Shaping a nanobody against the antitoxin ParD

The surface this nanobody covers on ParD, an antitoxin from Pseudomonas, is mostly helical, with hydrophobic side chains lying among polar and charged ones. All structures and binding outcomes here are computed, not measured.

Target sequence: MVDRVSYDVDDMRQQLSERLDQAVQAVQSRQSSGQDIPEAMHERLIRIRSMQATLEQGLDISPEMESFLAWEKQHGLVE

Starting nanobody: DVQLVESGGGLVQPGGSLRLSCAASGFISSIFLMGWFRQAPGKEREFIGSIEPEYGLIFYAVSEKGRFTISRDNSKNTLYLQMNSLRPEDTAVYYCAAATGGGIYRGYDYWGQGTLVTVSS

Numbering is sequential along each chain, not by an antibody scheme. In the starting model, the binder's CDR1 rests on target His42, Ile46 and Arg49, CDR2 extends toward Val24, Val27 and Ile37, and CDR3 reaches Arg47, Ser50 and Glu64. Each step makes a change to the current lead, the best design so far, and is judged against it.

Step 1. Can you tell me whether Tyr55Phe, in CDR2, improves or worsens binding? Prediction: Neither; it looks neutral. Both rings lie against target Val24, which suggests that the tyrosine hydroxyl adds little to this hydrophobic contact. The starting design remains the current lead.

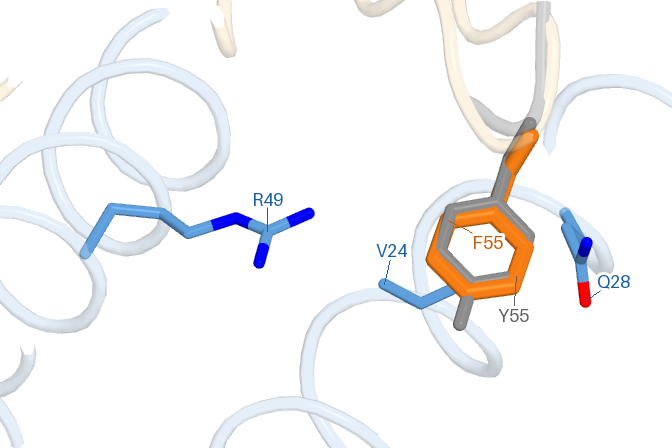
Tyr55Phe, with the old side chain in gray, the new one in orange, and target Val24, Gln28 and Arg49 in blue. Here and below, any dashes link polar atoms that lie close in one sampled model; the description keeps to bonds found in a majority of the models.

Step 2. Would the CDR3 variant Gly103Arg bind less well than the current lead? Prediction: No, about as well. The glycine backbone hydrogen-bonds to target Ser50, whereas arginine loses that bond and only grazes target Thr54. Neither the bond nor the added charge seems decisive, and the change is not adopted.

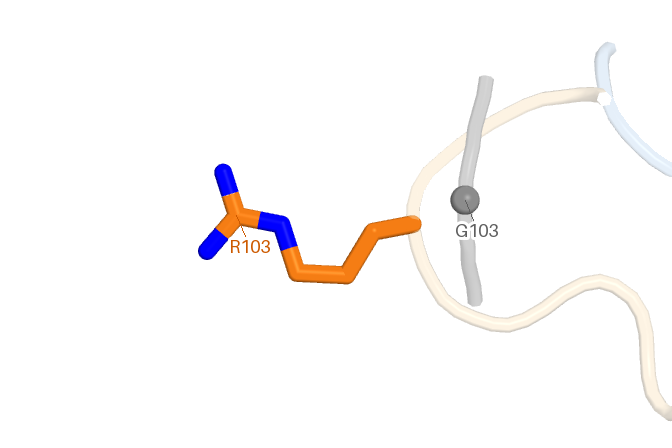
Gly103Arg, with no target residue close enough to be drawn.

Step 3. Does Phe59Ile, in CDR2, favor binding or disfavor it? Prediction: Disfavors it. Phenylalanine nestles among target Val27, Ile37, His42 and Leu45, while isoleucine reaches only Val27 and His42. The binder shifts, and its Phe32 and Glu52 pick up contacts that apparently fail to compensate. A branched chain probably covers this patch less well than a flat ring, so Phe59 stays.

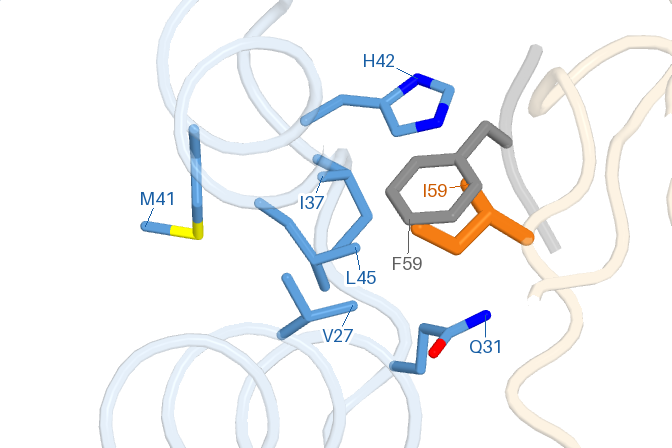
Phe59Ile, shown with target Val27, Ile37, His42 and Leu45.

Step 4. A basic question: what does Phe32Met, in CDR1, do to affinity? Prediction: Reduces it sharply. Phe32 presses against target Ile46 and Arg49, and with methionine there the binder cannot be placed reliably. A flexible chain may be a poor substitute for the rigid ring, although there are no trustworthy new contacts to check. Phe32 is retained.

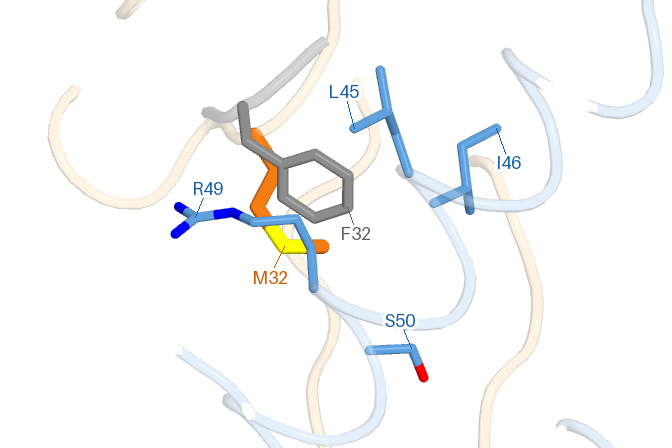
Phe32Met, shown with target Leu45, Ile46, Arg49 and Ser50.

Step 5. Phe59His: keep or toss, as far as binding goes? Prediction: Either; binding is about the same. Histidine still touches target His42 and trades the contacts with Val27, Ile37 and Leu45 for a hydrogen bond to target Glu39. Elsewhere, binder Phe32 and Glu52 gain contacts, while binder Phe47 and Ser50 let go of His42. A polar ring may recover through hydrogen bonding what it gives up in packing. The current lead keeps phenylalanine.

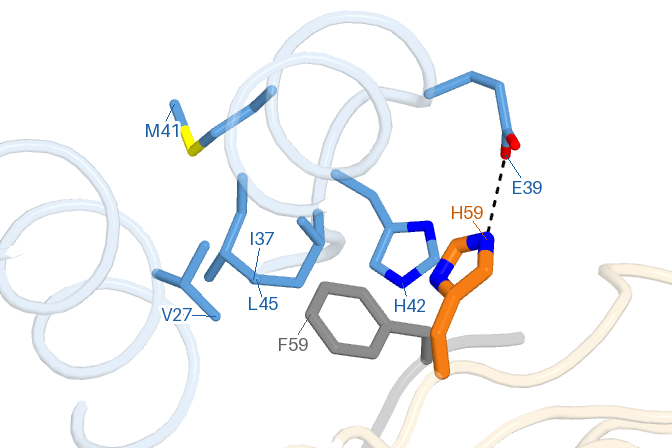
Phe59His, shown with target Val27, Ile37, Glu39, His42 and Leu45.

Step 6. Can you say whether Phe59Val improves or worsens binding? Prediction: Worsens it. Like isoleucine, valine holds target Val27 and His42 but misses Ile37 and Leu45. The pose moves, with binder Tyr55 leaving target Val24 for Arg49 and binder Leu57 losing target Val27. Hydrophobicity alone seems insufficient at position 59, and the change is dropped.

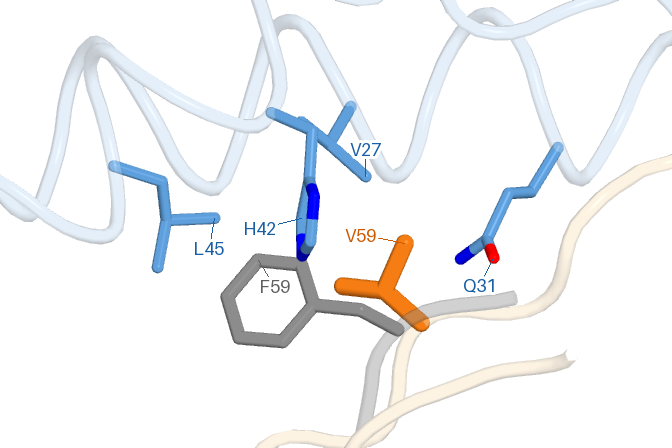
Phe59Val, with the old binder laid onto the new pose beside target Val27, Gln31, His42 and Leu45.

Step 7. Would Tyr105Ile, in CDR3, bind less well than the current lead? Prediction: No, about as well. Tyrosine leans on target Arg47 and Glu64, while isoleucine merely brushes Glu64. That ring contact therefore seems to be worth little. With nothing gained, Tyr105 stays.

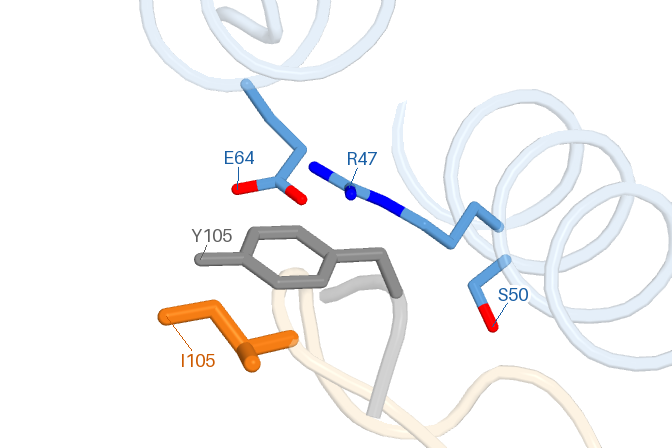
Tyr105Ile, shown with target Arg47, Ser50 and Glu64.

Step 8. Does Gly102Ser, in CDR3, favor binding or disfavor it? Prediction: Favors it. Glycine just grazes target Gln57, and serine has no consistent target contact, so the contacts do not explain the gain. Serine allows fewer backbone conformations and might steady the loop. This variant becomes the current lead.

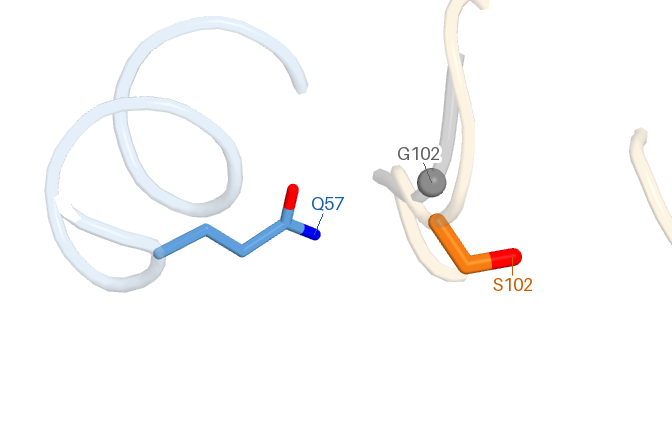
Gly102Ser, shown with target Gln57.

Step 9. What does Ala99Ile, early in CDR3, do to affinity? Prediction: Reduces it greatly. Alanine has no lasting contact with the target, whereas isoleucine reaches target Ile46. Binder Phe32 and Gly103 also gain contacts, but binder Leu33 and Glu52 lose their hold on target Leu45, and binder Tyr108 loses its hydrogen bond to target His42. The extra bulk may push its neighbors out of place, so Ala99 stays.

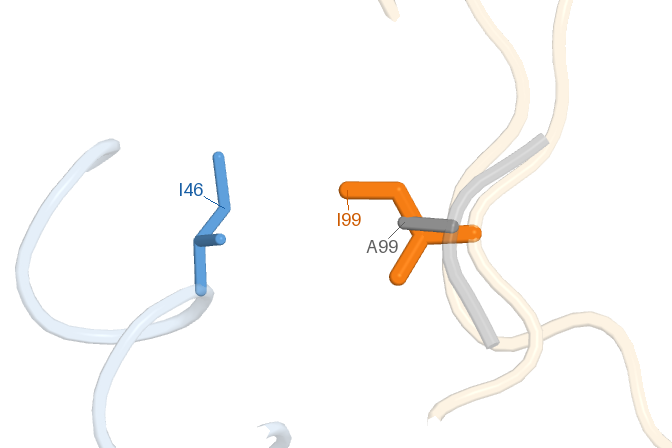
Ala99Ile, shown with target Ile46.

Step 10. Gly101Leu, in CDR3: keep or toss? Prediction: Toss; binding is much worse. Glycine lightly touches target Ser50, Ala53 and Thr54, and the leucine variant yields no dependable model of the complex. A bulky hydrophobic side chain may not suit this fairly polar stretch of helix, though that remains a guess.

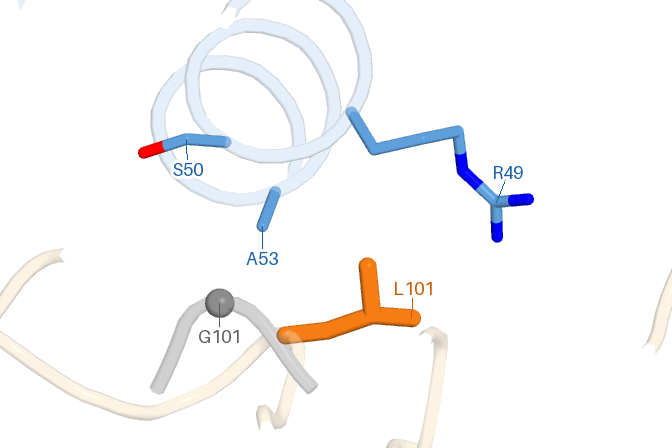
Gly101Leu, shown with target Arg49, Ser50 and Ala53.

Step 11. Can you tell me whether Tyr108Lys, late in CDR3, improves or worsens binding? Prediction: Worsens it severely. Tyrosine hydrogen-bonds to target His42, while with lysine the binder's placement becomes uncertain. Lysine can donate hydrogen bonds too, but its flexible, charged chain probably cannot stand in for a hydroxyl held on a ring. Tyr108 remains.

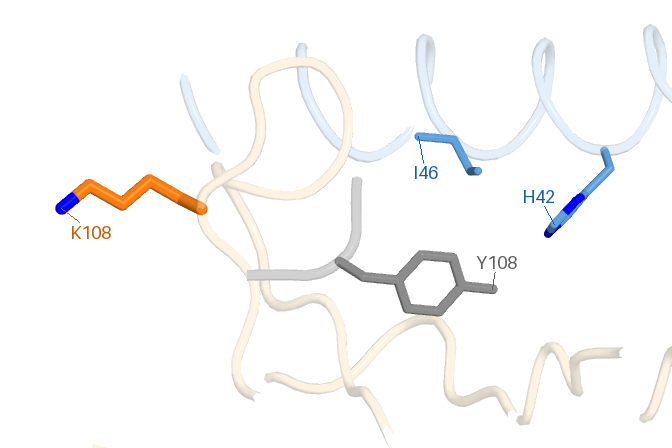
Tyr108Lys, with the variant laid onto the earlier design's pose beside target His42 and Ile46.

Step 12. Would the CDR1 variant Leu33His bind less well than the current lead? Prediction: Yes, less well. Leucine fits against target His42, Leu45 and Ile46, and histidine keeps only Leu45 and Ile46. Binder Tyr108 gains contact with Ile46, while binder Glu52 loses Leu45. A polar ring seems a poorer match for this largely hydrophobic spot, so Leu33 stays.

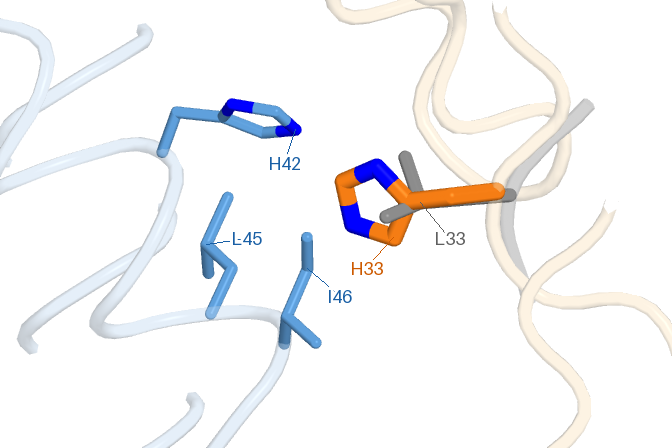
Leu33His, shown with target His42, Leu45 and Ile46.

Step 13. Does Phe32Trp favor binding or disfavor it? Prediction: Strongly disfavors it. Tryptophan meets target Ile46 and Arg49 just as phenylalanine does. However, binder Leu33 and Glu52 come away from target Leu45, even as binder Gly103 gains a backbone hydrogen bond to target Ser50. Taken with the methionine result, this suggests that the site needs phenylalanine's particular size and shape. The change is set aside.

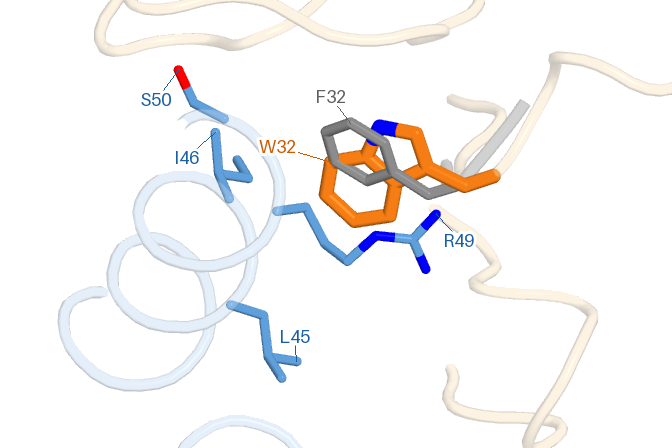
Phe32Trp, shown with target Leu45, Ile46, Arg49 and Ser50.

Step 14. Another simple question: what does Thr100Phe, in CDR3, do to affinity? Prediction: Reduces it sharply. Threonine only skims target Ala53, and the phenylalanine variant has no convincing bound arrangement. So faint a contact hardly explains the loss; perhaps the large ring disturbs the loop's shape. Thr100 is retained.

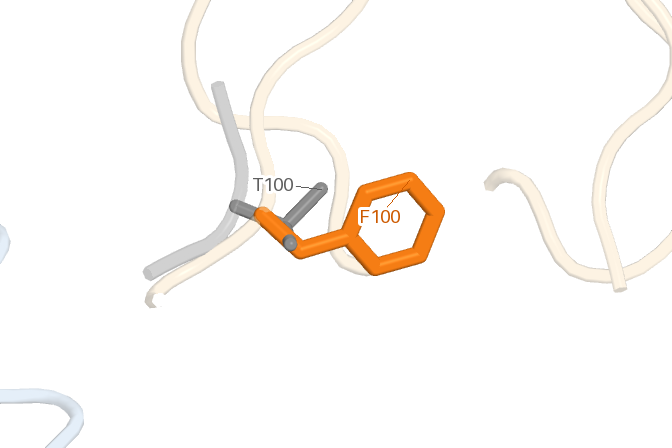
Thr100Phe, with no target residue near enough to appear.

Step 15. Gly103Asn: keep or toss? Prediction: Keep; binding improves. Neither the glycine of the current lead nor the new asparagine touches the target consistently. Next door, however, binder Ile104 now settles against target Ser50 and Met51, so the benefit may come indirectly through the loop's conformation. The current lead now carries Gly102Ser and Gly103Asn.

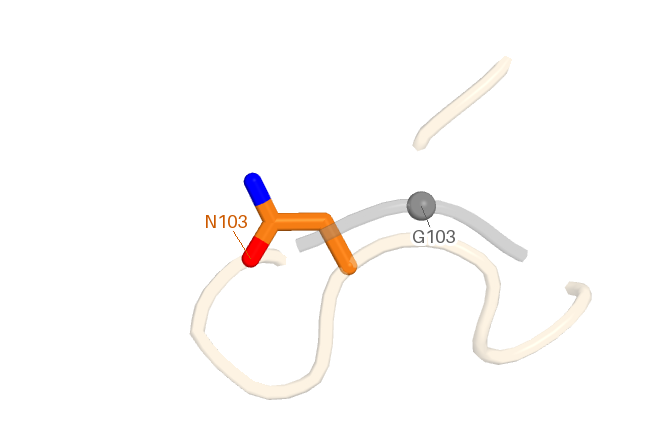
Gly103Asn, with no target residue close enough to be shown.

Step 16. Can you say whether Gly101Asn improves or worsens binding? Prediction: Improves it. Glycine's faint contacts with target Ser50, Ala53, Thr54 and Gln57 give way to faint ones with Arg49 and Ala53. Elsewhere, the backbones of binder Val62 and Ser102 gain hydrogen bonds to target Glu39 and Gln57 respectively, and binder Leu33 meets target His42. Binder Glu52 loses its salt bridge to target Arg49, and binder Ile104 its packing on target Ser50 and Met51. Polar asparagine, unlike leucine, may let the interface resettle to its net advantage. The change joins the current lead.

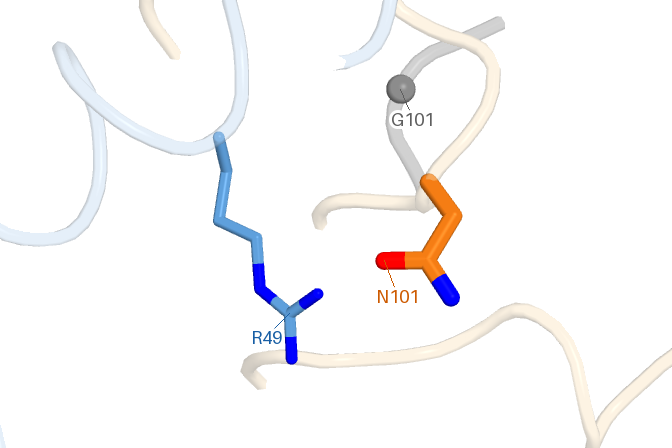
Gly101Asn, with the old binder laid onto the new pose beside target Arg49.

Step 17. Would Arg106Ser, in CDR3, bind less well than the current lead? Prediction: Yes, far less well. Arginine forms a salt bridge with target Glu43 and lies along target Ile46 and Arg47, while serine scarcely reaches target Ser50. The charge pairing and packing apparently outweigh any repulsion from Arg47, so Arg106 stays.

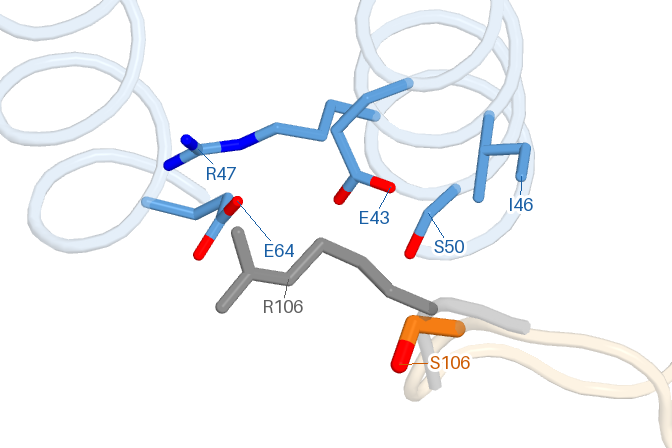
Arg106Ser, shown with target Glu43, Ile46, Arg47, Ser50 and Glu64.

The best design overall is the one from step 16. It combines Gly101Asn, Gly102Ser and Gly103Asn, has a confidently modelled interface, and is predicted to bind far better than the starting nanobody.

Final nanobody: DVQLVESGGGLVQPGGSLRLSCAASGFISSIFLMGWFRQAPGKEREFIGSIEPEYGLIFYAVSEKGRFTISRDNSKNTLYLQMNSLRPEDTAVYYCAAATNSNIYRGYDYWGQGTLVTVSS

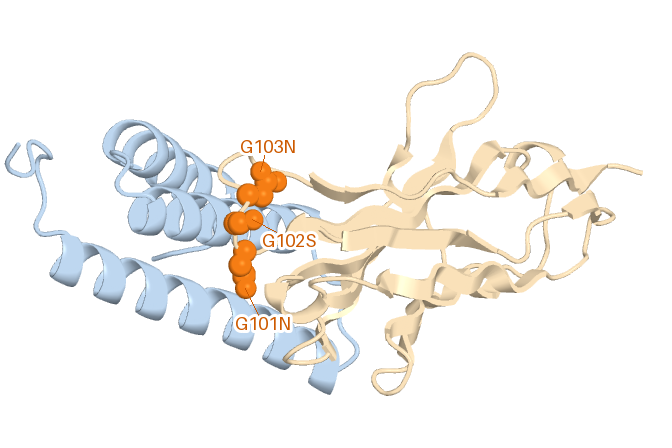
The whole final complex, with the target in pale blue, the binder in pale orange, and side chains that differ from the start as orange spheres.

So what does ParD want from a binder? The predictions favor a close fit around target His42, Leu45, Ile46 and Arg49. On the binder, that means phenylalanine at 32, leucine at 33 and a flat ring at 59, where histidine does about as well as phenylalanine. They also favor binder Tyr108 for its hydrogen bond to target His42, and the long, positive Arg106 opposite target Glu43. Binder positions 55 and 105 look more forgiving, each on the evidence of a single change.

The predicted gains all come from replacing the CDR3 glycines at 101 to 103 with small, neutral polar residues, which probably shape the loop more than they grip the target. The predictions argue against bulky hydrophobic side chains at binder positions 99 to 101, isoleucine or valine at 59, methionine or tryptophan at 32, histidine at 33, serine at 106 and lysine at 108.